# A nanobody against the helical face of GpW

The surface covered in this study was a largely helical face of the GpW protein from Selenomonas. It was formed by the start of the chain and two helical stretches, and it mixed nonpolar, polar and charged side chains.

Target sequence: MARTVTTVQARLELYYEAERRILAGAQSYTIGNRQLTRANLAEIRKTISQLEDELEALMGKSRGISKRVVFMG

Starting nanobody (VHH): QVQLQESGGGLVQPGGSLRLSCAASGRIPRFNLMSWFRQAPGKEREFVATAASNGDPPFYADSVQGRFTVSRDNAKNTVYLQMNSLKPEDTAVYYCAIMEFSRRRGSSRYWGQGTQVTVSS

Structure prediction before any mutation:
């Protein structure tokens, strides 16, 4: 699906919750069809970092695109 | 730095509707996300819906898709949650959150105190 600020944010929230629950002792946390466990912590953290970078980029592009359209229009 | 105040919770019968509001005050970044979460007794807090200040389409958890509508008034820094076709399973404390994202490591996220929604006959 298209990546927007809200879809990236929603996915990021799921991964934050997965990390929090696993670190607090949960055996697993499910995102979509995937069950994540403590063995997946490195992957969870990497995914969080990637999603944070994507969110920042989307928010920056949205602001920049709007500003340029105004000047051209 | 940011204060959030939820309102609009209450007791409603199954099939009923409620509209929650959450007003943000303080140092509110122009680019932010305002979200709704909920926590039922004995369960973990779960994501419900999010709306971005940039006008991107809202996003909803599967459990509320089609029944709940999130909207926002950027001039008032207020987010709303219209909850229709309510079910006993929607009974929870509903929390508003605002998230800013910056170049600094991590996001800043602020939570409201919550408002109780009870769906019971």
């Amino acid at each position: 699906m298209a990546r927007t600020v809200t879809t990236v944010q929603a996915r990021l929230e799921l991964y934050y919750e997965a990390e929090r629950r696993i670190l607090a002792g949960a055996q697993s946390y499910t995102i979509g069809n995937r069950q994540l466990t403590r063995a997946n912590l490195a992957e969870i953290r990497k995914t969080i970092s990637q999603l944070e970078d994507e969110l920042e980029a989307l928010m920056g592009k949205s602001r920049g695109i709007s500003k340029r359209v105004v000047f051209m229009g | 730095q940011v204060q959030l105040q939820e309102s609009g919770g209450g007791l409603v019968q199954p099939g009923g509707s409620l509209r929650l509001s959450c007003a943000a005050s303080g140092r509110i970044p122009r680019f932010n996300l305002m979200s709704w979460f909920r926590q039922a007794p004995g369960k973990e807090r779960e994501f419900v819906a999010t709306a971005a200040s940039n006008g991107d389409p809202p996003f909803y958890a599967d459990s509320v898709q089609g029944r709940f509508t999130v909207s926002r008034d950027n001039a008032k820094n207020t987010v709303y949650l219209q909850m229709n076709s309510l079910k006993p399973e929607d009974t929870a404390v509903y929390y508003c959150a605002i998230m800013e994202f910056s170049r600094r490591r991590g996001s800043s996220r602020y939570w409201g105190q919550g408002t109780q929604v009870t769906v019971s006959s």

Residues were numbered sequentially along each chain, without an antibody numbering scheme. All structures and outcomes were computed, and none was confirmed by experiment. Each step made one change to the parent sequence, the best design up to that point, and was compared with it. The starting nanobody had no reliably predicted position on the target.

## 1. Met99Arg

Met99Arg, in the nanobody's CDR3 loop, was predicted to impair binding. It put a positive charge in place of a flexible, nonpolar side chain. Neither version docked reliably, so no contact could explain the loss.

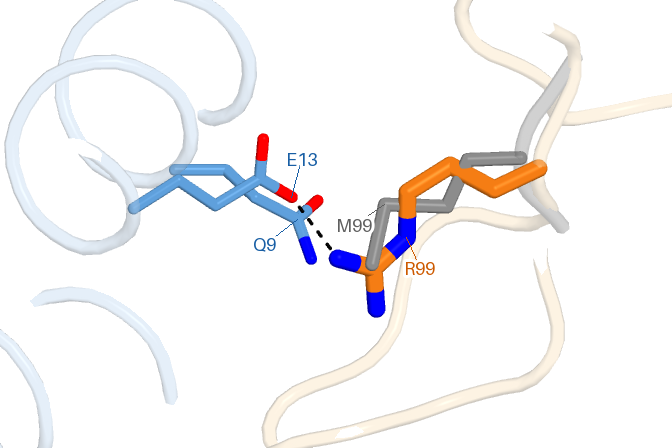
Met99Arg near target Gln9 and Glu13, with the old binder laid onto the new pose, the old side chain in gray, the new in orange and target residues in blue. These views use one predicted model apiece and draw its polar contacts as dashes; the description keeps to bonds found in a majority of the models.

## 2. Asp56Asn

With Asp56Asn in CDR2, the modelled interaction got weaker. The amide kept the shape of aspartate but removed its charge. Placement on the target was uncertain before and after.

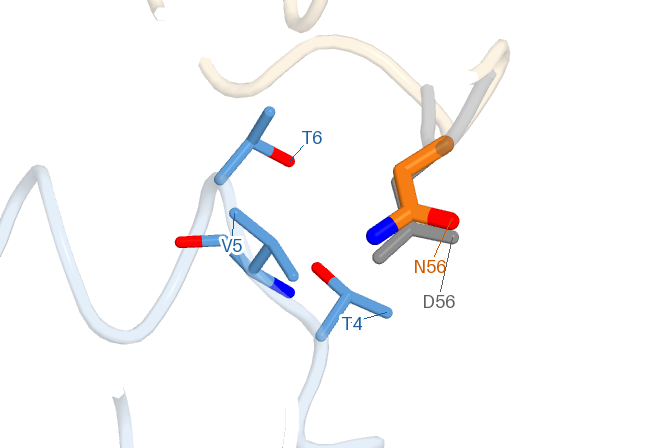
Asp56Asn with target Thr4, Val5 and Thr6.

## 3. Asp56Leu

Asp56Leu came out behind in the prediction. Both a polar and a nonpolar replacement had now lost ground, which suggested some value in the carboxylate, although no dependable pose showed a partner for it.

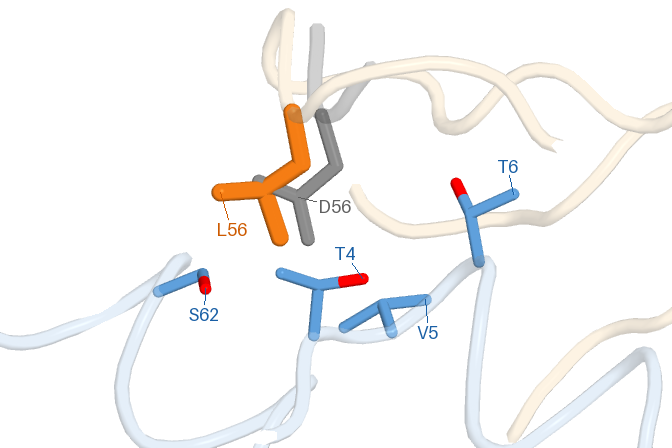
Asp56Leu with target Thr4, Val5, Thr6 and Ser62.

## 4. Phe59Leu

Predicted binding was weaker after Phe59Leu in CDR2. The change kept the position hydrophobic but removed its flat aromatic ring. The complex remained too uncertain for contacts to be assigned.

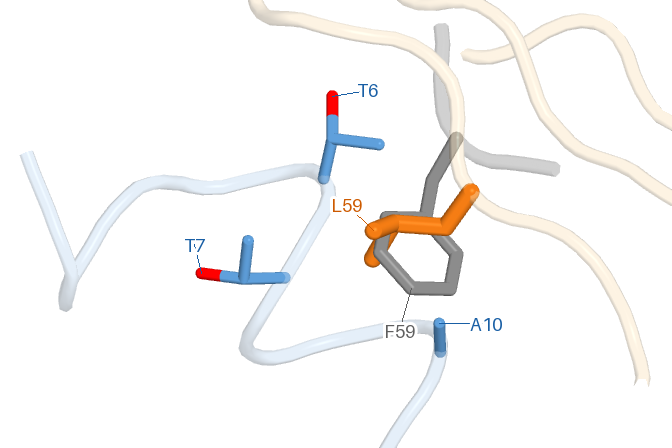
Phe59Leu with target Thr6, Thr7 and Ala10.

## 5. Pro58Val

Pro58Val, also in CDR2, weakened the modelled interaction. Proline restricts the backbone, so valine may have loosened the loop, but neither version had a trustworthy pose against which to check this.

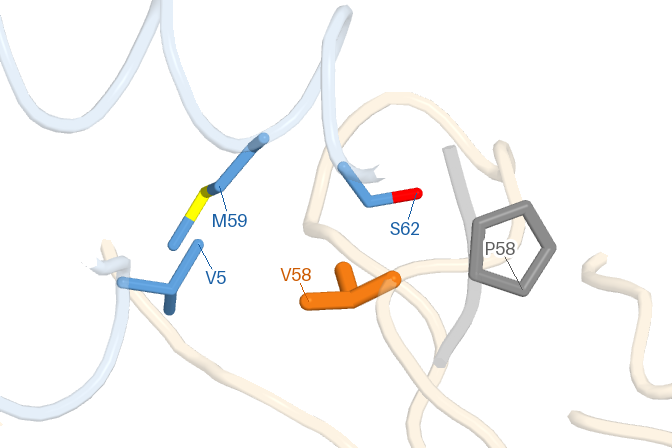
Pro58Val near target Val5, Met59 and Ser62, with the old binder laid onto the new pose.

## 6. Phe31Ile

Phe31Ile in CDR1 left predicted binding about the same. Unlike the parent sequence, the variant did settle on the target, with Ile31 against target Met59, Ser62 and Arg63. A branched aliphatic group evidently could fit there, but it brought no clear advantage and was not kept.

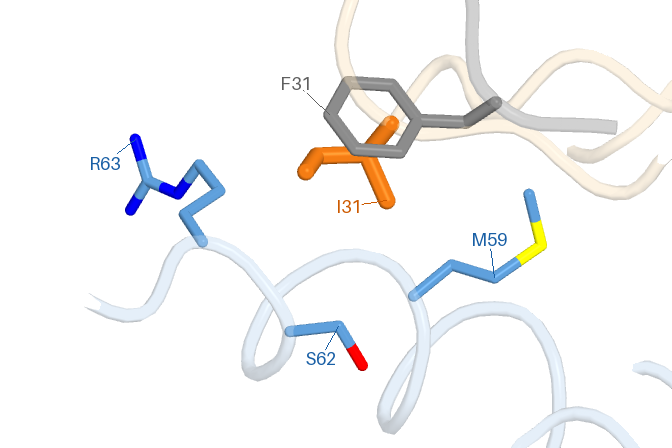
Phe31Ile with target Met59, Ser62 and Arg63.

## 7. Ala52Ser

Ala52Ser in CDR2 came out level in the prediction. Adding a hydroxyl to this small side chain left the docking unresolved, and the starting nanobody remained the parent sequence.

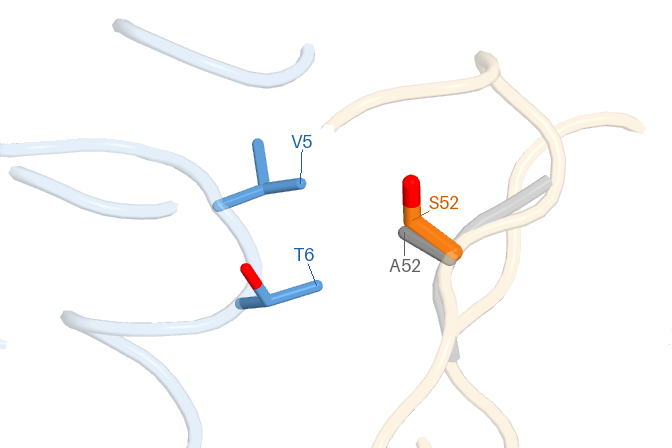
Ala52Ser with target Val5 and Thr6.

## 8. Glu100Trp

Glu100Trp in CDR3 was predicted to improve binding. The nanobody now took up a defined position, yet Trp100 made no consistent contact with the target, so the benefit was probably indirect. The indole may have steadied the loop, or removing a negative charge may have eased the approach to a glutamate-rich surface. This variant became the parent sequence.

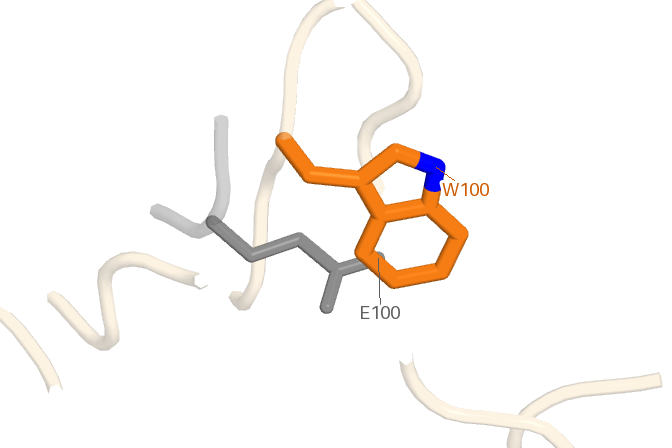
Glu100Trp, with no target residue close enough to be drawn.

## 9. Thr50Ser

The modelled interaction got much weaker with Thr50Ser in CDR2. Thr50 had rested against target Thr6 and Gln9 and formed a hydrogen bond to Gln9, whereas the variant had no reliable pose. Serine kept the hydroxyl, so the missing methyl group probably mattered, either by filling space or by orienting that bond.

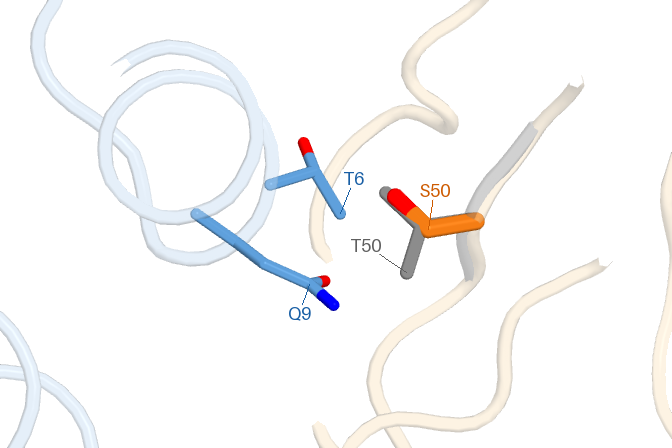
Thr50Ser near target Thr6 and Gln9, with the variant laid onto the earlier design's pose.

## 10. Phe59Leu

Phe59Leu, now made alongside Trp100, came out far behind in the prediction. The nanobody's Phe59 had lain across target Thr6, Thr7 and Ala10, and with leucine the docking became uncertain. These short side chains plausibly offered a shallow surface better covered by a flat ring than by a branched chain.

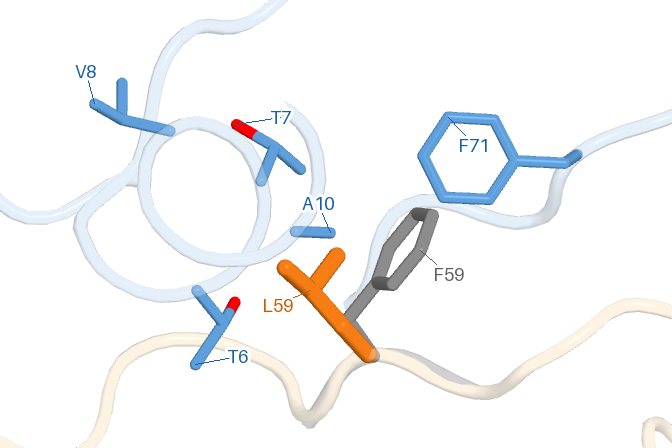
Phe59Leu near target Thr6, Thr7, Val8, Ala10 and Phe71, with the variant laid onto the earlier design's pose.

## 11. Arg103Leu

Predicted binding was much weaker after Arg103Leu in CDR3. Arg103 had only grazed target Glu56, yet the variant lost its defined placement. So marginal a contact did not explain the size of the effect, though longer-range attraction to the target's acidic residues may have contributed.

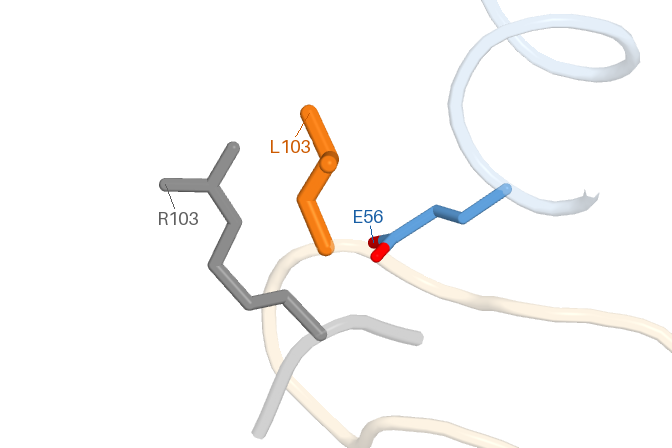
Arg103Leu near target Glu56, with the variant laid onto the earlier design's pose.

## 12. Leu33Phe

Leu33Phe in CDR1 was predicted to impair binding. Leu33 had nestled among target Val5, Thr6, Gln9, Leu55 and Met59, bridging both helical stretches. Phenylalanine preserved the nonpolar character but gave no dependable pose, suggesting that its larger, rigid ring fitted the space poorly.

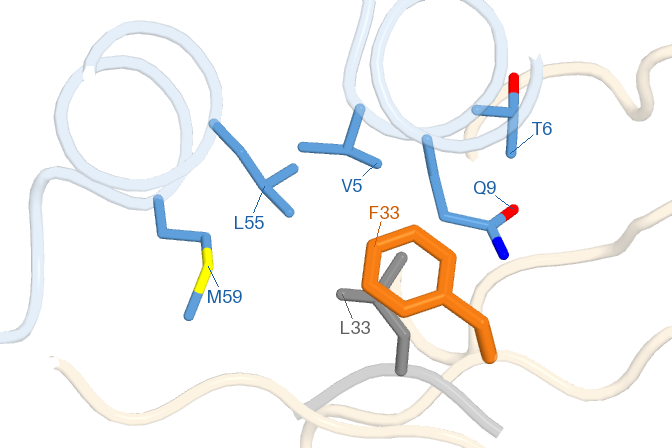
Leu33Phe with target Val5, Thr6, Gln9, Leu55 and Met59.

## 13. Met99Gln

Met99Gln made the modelled interaction much weaker. Met99 had leaned on target Gln9, and the variant could not be placed reliably. Glutamine has a similar length, so its polarity was the likelier problem, in keeping with the earlier loss with arginine.

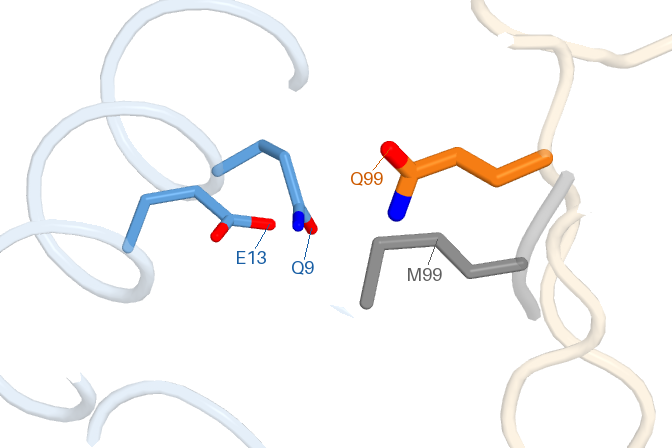
Met99Gln with target Gln9 and Glu13.

## 14. Phe59Gly

Phe59Gly came out behind in the prediction. It removed the side chain that had covered target Thr6, Thr7 and Ala10, and no settled pose remained. This again pointed to a need for the ring, although the contacts did not explain why glycine cost less than leucine had.

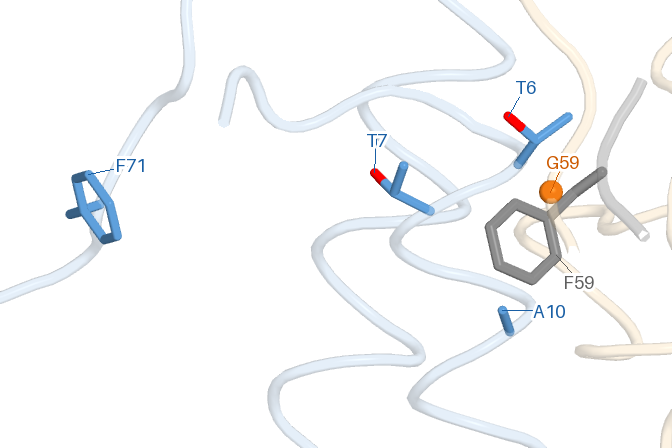
Phe59Gly with target Thr6, Thr7, Ala10 and Phe71.

## 15. Leu33Glu

Leu33Glu was predicted to impair binding severely. Leucine's contacts with target Val5, Thr6, Gln9, Leu55 and Met59 gave way to an uncertain complex. Keeping the old arrangement would probably have meant stripping water from a carboxylate in a largely nonpolar site, with no positive partner to compensate.

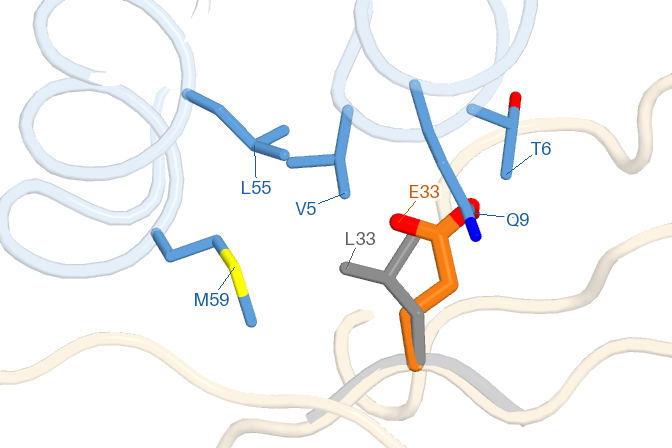
Leu33Glu near target Val5, Thr6, Gln9, Leu55 and Met59, with the variant laid onto the earlier design's pose.

## 16. Arg109Tyr

With Arg109Tyr in CDR3, predicted binding was far weaker. Arg109 had formed a salt bridge with target Glu13, and the tyrosine variant lacked a reliable pose. Tyrosine can donate a hydrogen bond but carries no positive charge, so the ion pair appeared to be an important anchor.

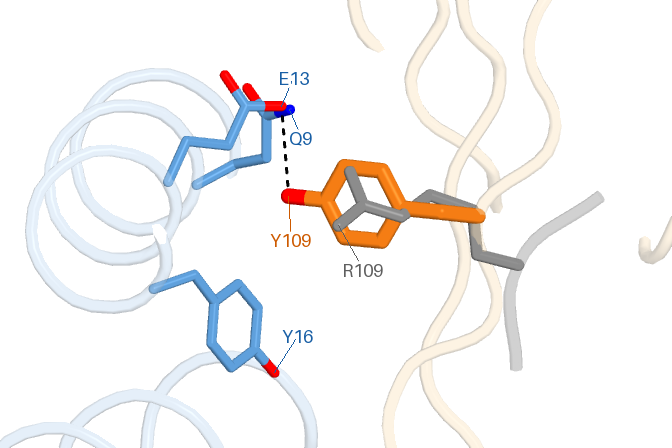
Arg109Tyr with target Gln9, Glu13 and Tyr16.

## 17. Ser107Leu

The modelled interaction got much stronger with Ser107Leu in CDR3. Ser107 had formed a hydrogen bond to target Tyr16, whereas Leu107 merely brushed target Tyr16 and Glu52. Elsewhere, the nanobody's Phe31 and Asp56 came to rest against target Val5, while Ala52 lost contact with it.

Leucine's own light contacts did not account for so large a gain, which may have arisen from a change in loop shape or overall seating. The hydrogen bond had evidently been dispensable. The variant, carrying Trp100 and Leu107, became the parent sequence.

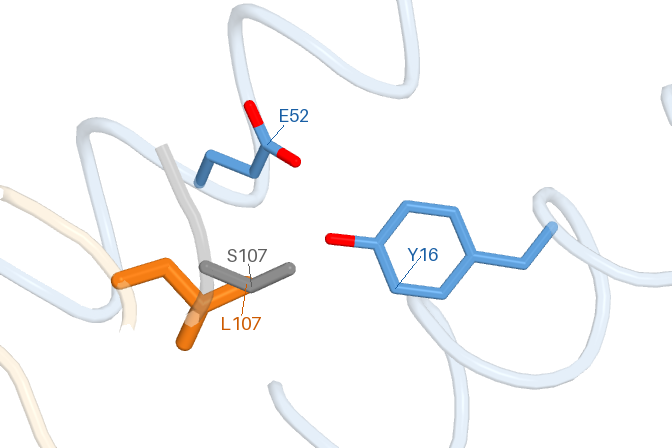
Ser107Leu with target Tyr16 and Glu52.

## 18. Phe31Val

Phe31Val came out ahead in the prediction. Phe31 had touched target Val5, Met59 and Ser62, while Val31 kept the latter two and exchanged Val5 for Arg63. The nanobody's Ala52 returned to target Val5, and Asn54 gained a hydrogen bond to target Ser62. Meanwhile Leu33 lost its packing with target Thr6, and Asp56 its packing with target Val5.

The smaller side chain may have let the neighboring loops settle more favorably. Isoleucine had reached the same three residues in step 6 without a gain, so either valine's size or the intervening CDR3 changes could have made the difference. Val31 joined the parent sequence.

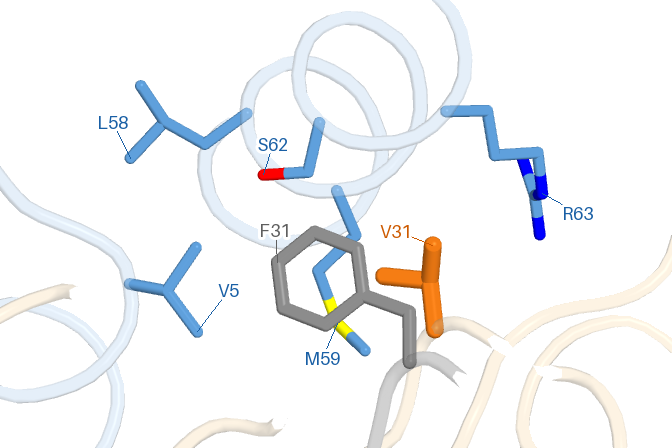
Phe31Val with target Val5, Leu58, Met59, Ser62 and Arg63.

## 19. Leu33Gln

Leu33Gln left predicted binding much weaker. Leu33 had been lodged among target Val5, Gln9, Leu55 and Met59, and with glutamine the pose became unreliable. Since a neutral amide also did badly, charge alone was unlikely to explain the glutamate result. The site appeared to need a nonpolar group of about leucine's size.

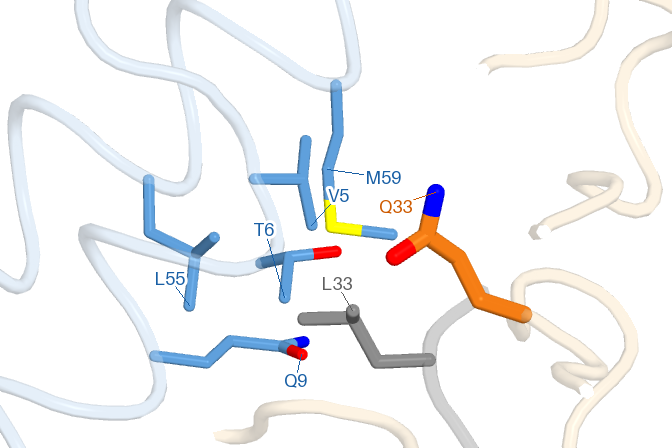
Leu33Gln with target Val5, Thr6, Gln9, Leu55 and Met59.

## The resulting design and what the target favored

The best design overall was Phe31Val/Glu100Trp/Ser107Leu. It came out far ahead of the starting nanobody in the prediction, with an interface modelled at moderate confidence.

Final sequence: QVQLQESGGGLVQPGGSLRLSCAASGRIPRVNLMSWFRQAPGKEREFVATAASNGDPPFYADSVQGRFTVSRDNAKNTVYLQMNSLKPEDTAVYYCAIMWFSRRRGLSRYWGQGTQVTVSS

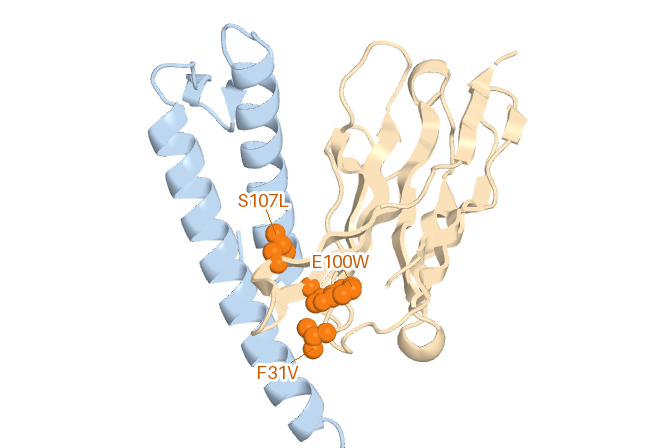
The whole final complex, with the target in pale blue, the binder in pale orange and the side chains that differ from the start as orange spheres.

The predictions favored a closely fitted, mostly nonpolar center. On the nanobody, this meant leucine at 33 among target Val5, Gln9, Leu55 and Met59, a compact valine at 31 beside target Met59, Ser62 and Arg63, and an aromatic ring at 59 over target Met1, Thr6, Thr7 and Ala10. Target Gln9 was best met by a nonpolar methionine at 99 and by threonine at 50, which supplied both packing and a hydrogen bond.

Around this center, the predictions favored arginine at 109 for target Glu13, along with Arg103, Pro58 and Asp56, whose final contacts were packing with target Thr4 and a hydrogen bond to the backbone of Val5. Tryptophan at 100 and leucine at 107 were preferred despite little direct contact. Other nanobody residues contributed in the model but were never varied. Among them, Phe101 lay against target Glu52, Leu55, Glu56 and Met59, Ser35 bonded to target Gln9, and framework Phe37 and Phe47 covered target Glu13.

The predictions argued against polar or charged groups at 33 and 99, a bulky ring at 33, smaller side chains at 50 and 59, and loss of the positive charge at 103 or 109.